# Fitting a nanobody to an aminoglycoside phosphotransferase

A binder that covers nonpolar side chains must also accommodate the charged groups beside them, which are costly to remove from water. This largely helical site on a Micromonosporaceae aminoglycoside phosphotransferase posed that problem to a nanobody.

Target sequence: MGDLAWRHFPEAREQIADLVCTELQRAIDADRTPQPVDQFEYAVHAVGPLVRELGLVDLDRDLVRRFGLFCRDLLGYTGPDAYDVSYVLGMYVLDGLDGAPVVRAIRQVDPGLIDLVRARYPGMWVEE

Starting nanobody: EVQLVESGGGLVQAGGSLRLSCVASGIEYGLYFMAWYRQPPGNERDWVATIVLKKTFYADSVKGRFTVSRDNAKNTLYLQMNSLEPEDTATYYCWDPLTGIWGQGTLVTVSS

Here is the predicted structure of the unmutated complex.
Amino acid sequence: MGDLAWRHFPEAREQIADLVCTELQRAIDADRTPQPVDQFEYAVHAVGPLVRELGLVDLDRDLVRRFGLFCRDLLGYTGPDAYDVSYVLGMYVLDGLDGAPVVRAIRQVDPGLIDLVRARYPGMWVEE
Amino acid sequence: EVQLVESGGGLVQAGGSLRLSCVASGIEYGLYFMAWYRQPPGNERDWVATIVLKKTFYADSVKGRFTVSRDNAKNTLYLQMNSLEPEDTATYYCWDPLTGIWGQGTLVTVSS
Repeated sequence: MGDLAWRHFPEAREQIADLVCTELQRAIDADRTPQPVDQFEYAVHAVGPLVRELGLVDLDRDLVRRFGLFCRDLLGYTGPDAYDVSYVLGMYVLDGLDGAPVVRAIRQVDPGLIDLVRARYPGMWVEE
Repeated sequence: EVQLVESGGGLVQAGGSLRLSCVASGIEYGLYFMAWYRQPPGNERDWVATIVLKKTFYADSVKGRFTVSRDNAKNTLYLQMNSLEPEDTATYYCWDPLTGIWGQGTLVTVSS
């Protein structure tokens, strides 16, 4: 989760590192073993803020392209936690982008992403 | 696919030194986030050290004796272990905080 966010969003790299350091410091302060940062933390605090305003004013076409690659990498993951990854992506990132300006912008840059999201999340990003 | 392979474990006398290596493959972002854990025989995995960008963090039990470093050109994380004690006997693992992937481990035995 954090690895893919790091790969596709250089803008988020400082936040990704801060999430890891925050868990380490919390674990040190509590005299416990550090745990993996929850996947939801990466979605809410690293990815969400970058894409939250996607398509509201001026759309960064490169950001849309990188977001499409990020989604494809996540949805192509088949490891033991693939269901949780898919759920976190849909619930905490994709659902917040459901709107005409965002969907139109994605369709211009990456129409295949709309098809992929609809296939994996029935009822999401539905057109009328 | 991310793979982590530890090496450099073995038998060493108390007071001695050992350098462990962790070779990473499939990590595009380099070794900016890496950790060492150890599992003593019959016990849970304990945290040893973590590197995040330019910052390093150590468990109190190894501070001053162990040093983590990396060589991004070789995709290799190192753990330099000095002043080894019998209590340092464990299987040592590297771990990637961003993917949650573990290596297979390398056994370190410190004899008195």

All structures and effects on binding were computed, not measured. Residues are numbered sequentially along each chain, without an antibody scheme. Each trial altered the parent sequence, meaning the best design so far, in its binding loops (CDR1 to CDR3) or supporting framework.

## Trp95 to Ile and Leu98 to Val

With the CDR3 swaps Trp95 to Ile and Leu98 to Val, binding was expected to be far weaker than the starting design's. Trp95 had rested against target Pro36, and Leu98 against target Gly2, Asp3 and Tyr42. Smaller side chains may have fallen short of these partners, but the variant could not be placed reliably on the target. Both swaps were dropped.

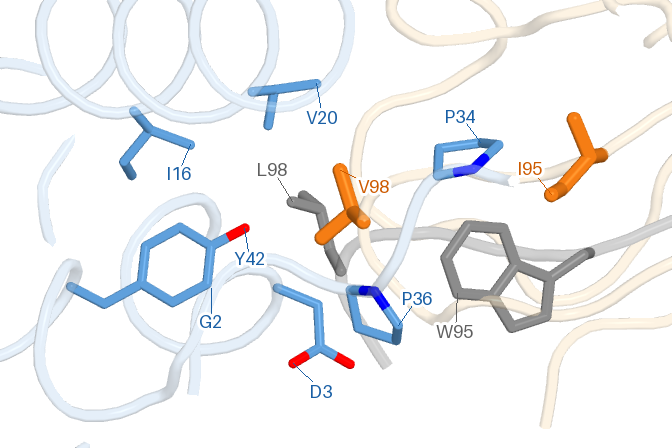
Trp95 to Ile and Leu98 to Val, with old side chains gray, new ones orange, and target residues including Asp3, Pro36 and Tyr42 blue. Each close-up shows one of several predicted models, with close polar atoms joined by dashes; some don't hold up in repeat predictions, and the text doesn't count them.

## Phe33 to Leu and Thr99 to Ala

Phe33 to Leu in CDR1, with Thr99 to Ala in CDR3, seemed to enhance predicted affinity. Leu33 retained target Trp6 and Val20 but lost Ala17, while Ala99 only grazed threonine's former partner, target Asp3. Binder Leu98 gained target Trp6, although binder Tyr37 lost a hydrogen bond to the target backbone. Less bulk may have let the loops settle better. Both swaps entered the parent sequence.

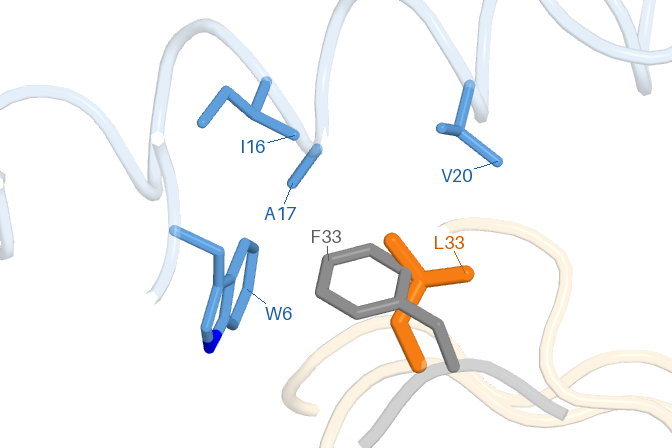
Phe33 to Leu beside target Trp6, Ala17 and Val20.

## Tyr29 to Ser and Phe57 to Leu

Following Tyr29 to Ser in CDR1 and Phe57 to Leu in CDR2, computed affinity decreased relative to the parent sequence. Ser29 kept target Trp6 but lost Arg7. Phe57 had covered target Cys21, Leu24 and Ile28, whereas leucine found no lasting partner, and the binder shifted. Losing either ring could have been responsible, and neither swap was kept.

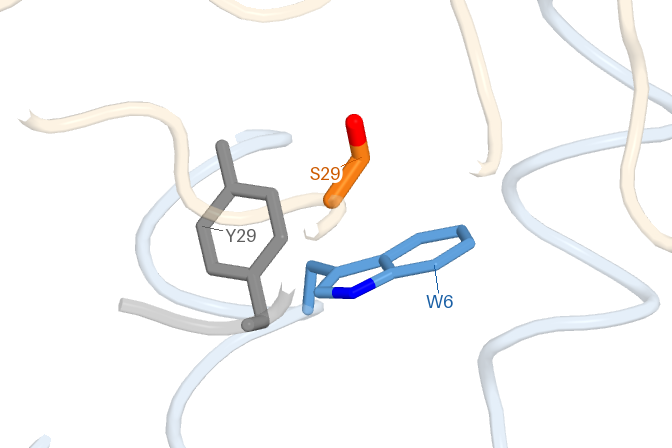
Tyr29 to Ser near target Trp6, with the old binder superimposed on the new pose.

## Gly100 to Arg

For the Gly100 to Arg variant, binding was expected to be stronger than the parent sequence's. This CDR3 glycine had made no persistent contact. Arginine formed a hydrogen bond to the backbone of target Val37 and lay against Gln39, suggesting that a long hydrogen-bond donor suited this target loop. The swap was carried forward.

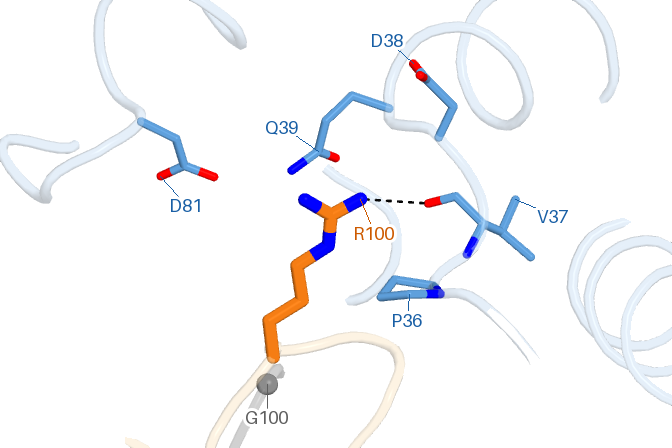
Gly100 to Arg beside target Val37, Gln39 and Asp81.

## Leu53 to Lys and Phe57 to Leu

The CDR2 swaps Leu53 to Lys and Phe57 to Leu appeared to diminish modelled affinity greatly. Lys53 kept target Ala17 and traded contact with Trp6 for a salt bridge to Glu14. Leu57 held only target Leu24, losing Cys21 and Ile28. The new charge pair apparently could not repay the lost nonpolar contact, and the parent sequence stood.

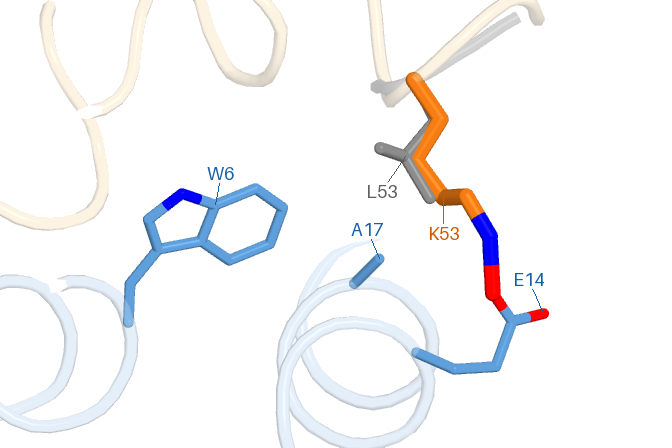
Leu53 to Lys with target Trp6, Glu14 and Ala17.

## Leu33 to Lys

After Leu33 to Lys, predicted affinity fell far below that of the parent sequence. Lysine abandoned target Trp6 and Val20 for a salt bridge with Asp3, and binder Arg100 lost target Gln39. A charged group was probably a poor replacement for leucine against this hydrophobic patch. Leucine stayed.

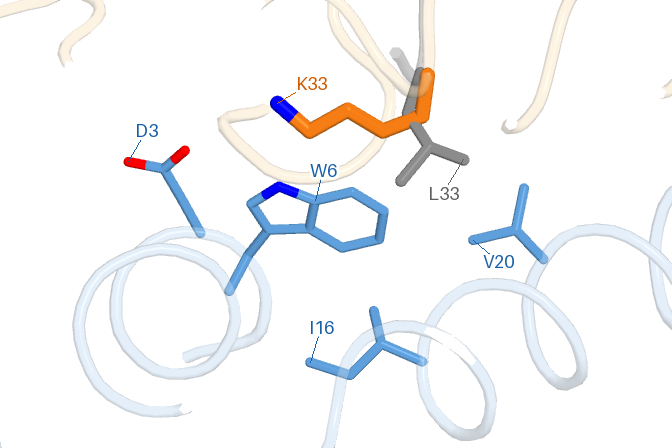
Leu33 to Lys among target Asp3, Trp6 and Val20.

## Tyr32 to Val and Leu33 to Tyr

For Tyr32 to Val with Leu33 to Tyr, both in CDR1, expected binding was much weaker than the parent sequence's. Position 32 still touched target Trp6, but position 33 retained only target Val20. Binder Leu98 also lost target Ile16 and Tyr42. The bulky, hydroxyl-bearing ring may have disturbed CDR3, although its effect was not isolated. The pair was discarded.

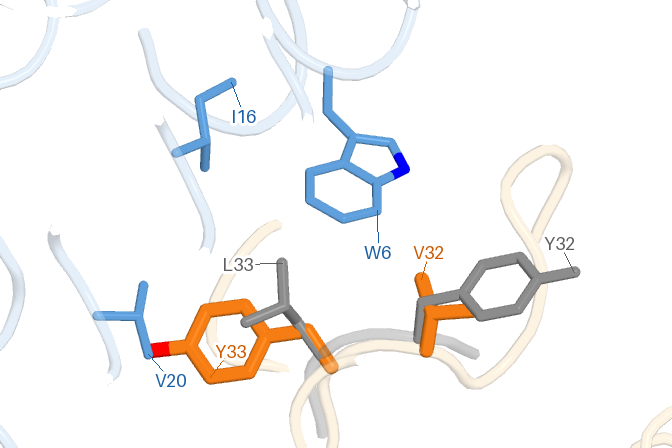
Tyr32 to Val and Leu33 to Tyr near target Trp6, Ile16 and Val20.

## Leu98 to Pro and Arg100 to Tyr

Leu98 to Pro with Arg100 to Tyr was predicted to diminish affinity sharply. Leucine had nestled among target Gly2, Asp3, Trp6, Ile16 and Tyr42, of which proline reached only Asp3. Tyr100 merely brushed target Pro36, giving up arginine's hydrogen bond and its contact with target Gln39. Either loss could have loosened CDR3, and neither swap was retained.

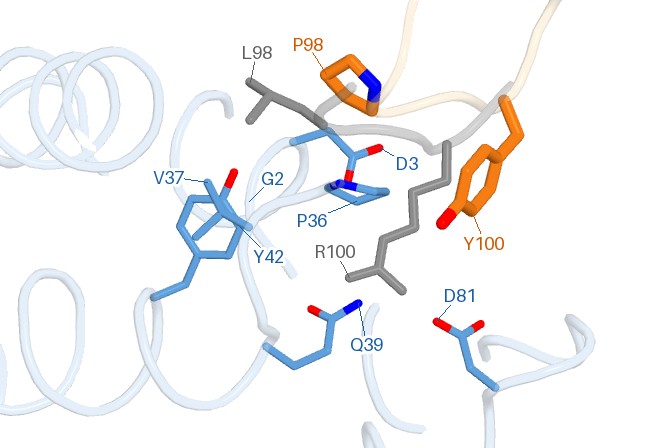
Leu98 to Pro and Arg100 to Tyr with target Asp3, Pro36, Val37 and Tyr42.

## Glu28 to Asp

Following Glu28 to Asp in CDR1, computed affinity stayed near that of the parent sequence. Both acids formed a salt bridge with target Arg7, so this pairing apparently tolerated a side chain one carbon shorter. Glutamate remained.

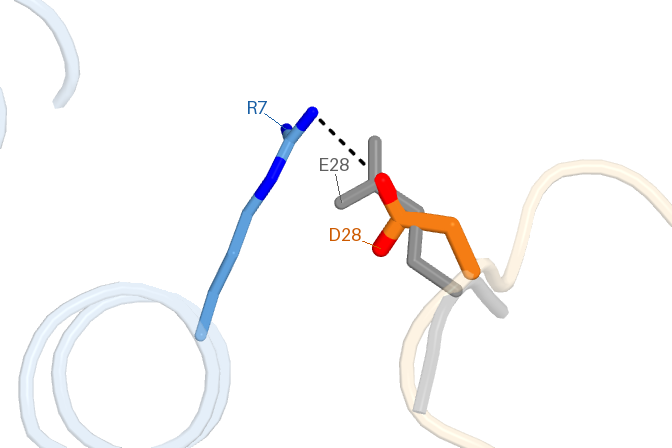
Glu28 to Asp beside target Arg7.

## Lys55 to Arg

For the Lys55 to Arg variant in CDR2, binding was expected to be on par with the parent sequence's. Arginine preserved the charge and leaned on target Cys21, which lysine had only skimmed. The fuller contact brought no evident benefit, and lysine was kept.

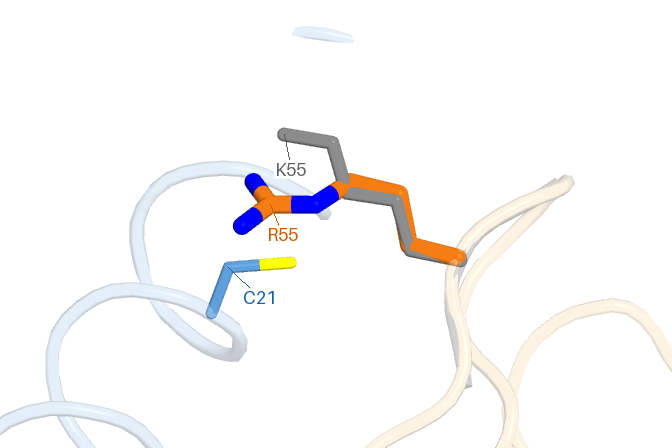
Lys55 to Arg near target Cys21.

## Tyr29 to Phe and Phe57 to Ala

Tyr29 to Phe with Phe57 to Ala seemed to lower predicted affinity. The ring at position 29 exchanged target Trp6 for Arg7, while Ala57 scarcely reached target Leu24 and lost Cys21 and Ile28. A methyl group probably covered too little of that helix, though the CDR1 swap may have contributed. Both were set aside.

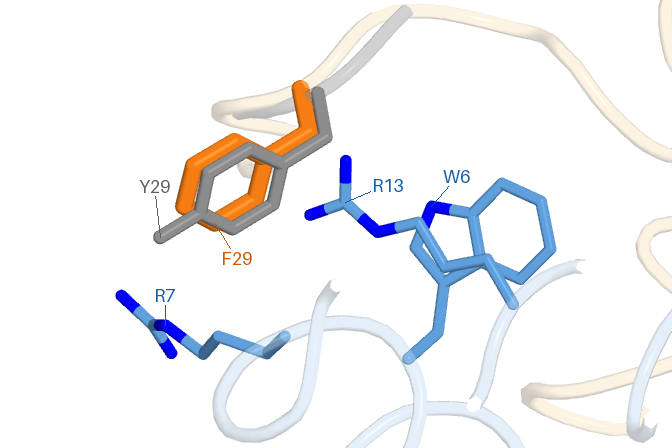
Tyr29 to Phe with target Trp6, Arg7 and Arg13.

## Leu33 to Gln

Modelled affinity after Leu33 to Gln decreased steeply from that of the parent sequence. Glutamine kept target Val20 but lost Trp6. In the binder's CDR3, Leu98 lost target Ile16 and Tyr42, and Ala99 lost target Asp3. Together with the lysine result, this suggested that polarity suited position 33 poorly even without a charge. The swap was rejected.

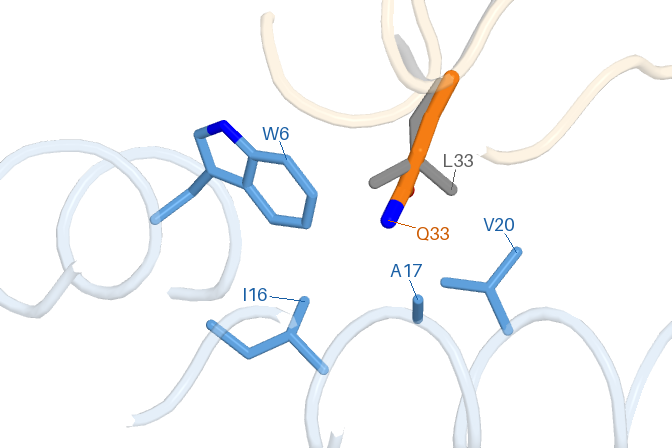
Leu33 to Gln among target Trp6, Ile16 and Val20.

## Leu33 to Pro and Leu53 to Pro

With Leu33 to Pro and Leu53 to Pro, binding was expected to be stronger than the parent sequence's. Pro33 kept target Trp6 but lost Val20, and Pro53 kept target Ala17 but lost Trp6. Meanwhile, binder Leu31 gained target Trp6, and binder Arg100 gained target Pro36. These exchanges did not clearly explain the gain, but proline restricts the backbone and may have steadied CDR1 or CDR2. Both swaps were adopted.

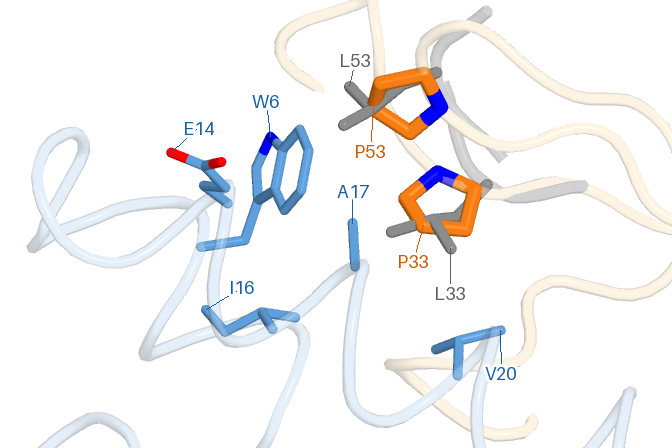
Leu33 to Pro and Leu53 to Pro beside target Trp6, Ala17 and Val20.

## Thr50 to Asn

Thr50 to Asn in CDR2 appeared to leave predicted affinity intact. Both small polar side chains lay against target Leu24, and the amide found no additional partner. The parent sequence retained threonine.

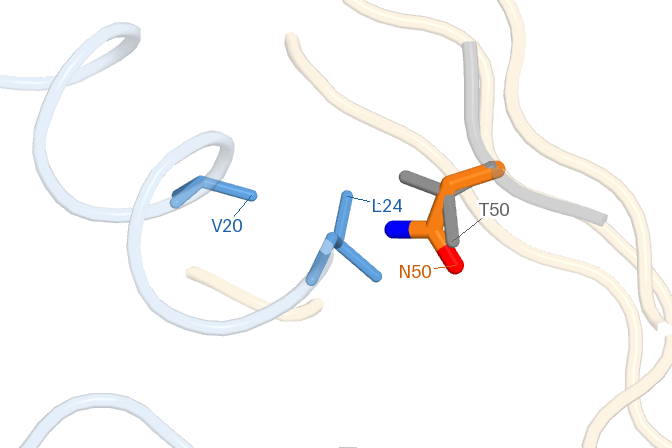
Thr50 to Asn near target Val20 and Leu24.

## Phe57 to Tyr and Trp95 to Leu

Following Phe57 to Tyr and Trp95 to Leu, computed affinity dropped below that of the parent sequence. Tyr57 held target Cys21 and Leu24 but lost Ile28, perhaps because its hydroxyl suited that nonpolar neighbor poorly. Leu95 lost tryptophan's light touch on target Pro36. Hydrogen bonds gained elsewhere apparently did not compensate, and both swaps were dropped.

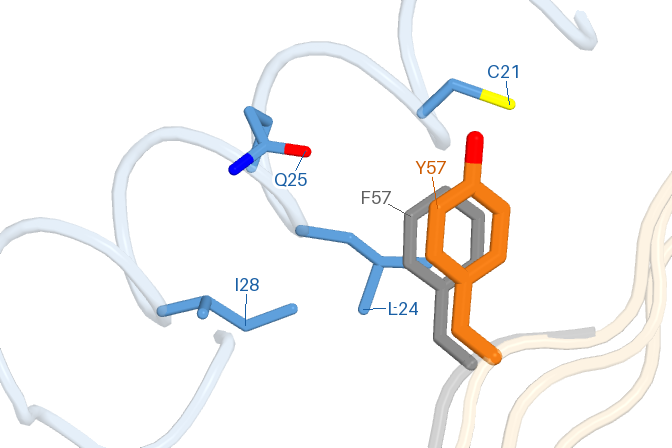
Phe57 to Tyr with target Cys21, Leu24, Gln25 and Ile28.

## Pro33 to Phe

For Pro33 to Phe, which restored the starting residue, expected binding was weaker than the parent sequence's. Phenylalanine touched target Ala17 and Val20 as well as Trp6, but binder Leu31 lost target Trp6 and binder Pro53 lost target Ala17. This single swap favored proline in this background, possibly because the larger ring gained contact at its neighbors' expense. Proline stayed.

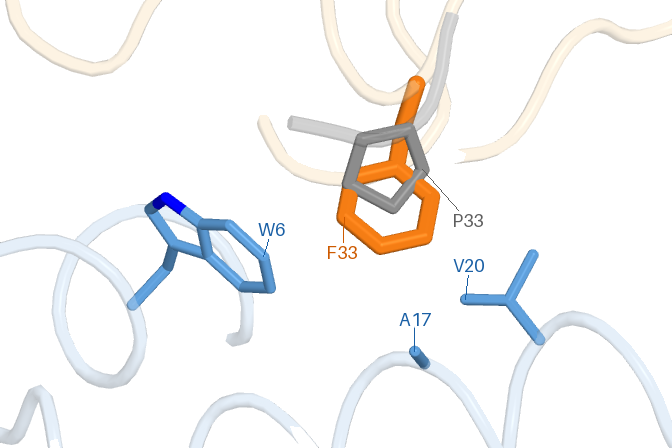
Pro33 to Phe beside target Trp6, Ala17 and Val20.

## The combined swaps at positions 33, 53, 99 and 100

The best design carried Phe33 to Pro (by way of leucine), Leu53 to Pro, Thr99 to Ala and Gly100 to Arg. It was predicted to bind far better than the starting nanobody, through a confidently modelled interface.

Final sequence: EVQLVESGGGLVQAGGSLRLSCVASGIEYGLYPMAWYRQPPGNERDWVATIVPKKTFYADSVKGRFTVSRDNAKNTLYLQMNSLEPEDTATYYCWDPLARIWGQGTLVTVSS

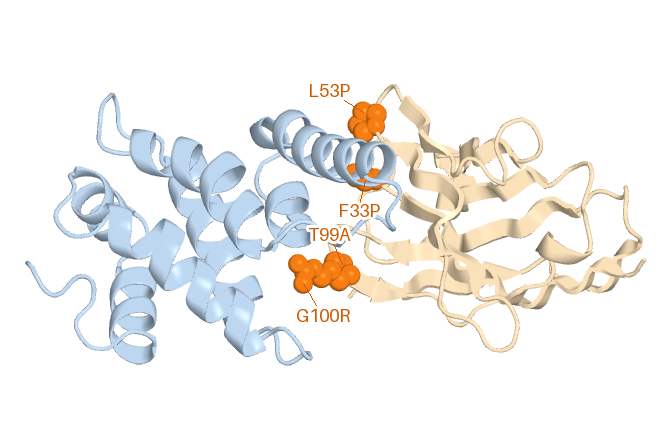
The final complex, with the target pale blue, the binder pale orange and side chains that differ from the start as orange spheres.

The predictions favored nonpolar cover for the target's helices. Binder Leu31, Tyr32, Pro33 and Leu98 gathered around target Trp6, with Leu98 also reaching target Ile16 and Tyr42. The binder's aromatic Trp47 and Phe57 covered target Leu24 and Ile28, while its compact Val52 and Pro53 met target Cys21 and Ala17, respectively. The target's loops suited a long, positive side chain at binder position 100, where arginine hydrogen-bonded to the backbone of target Val37 and, in the final model, formed a salt bridge with target Asp81.

At binder position 33, the predictions favored a compact nonpolar residue over polar, charged or aromatic ones. They also argued for keeping Trp95, Leu98 and Phe57, although these were only ever changed in paired swaps. Conservative swaps at binder positions 28, 50 and 55 made little difference, whereas variants that traded contact with target Trp6 for a salt bridge were predicted to bind far more weakly.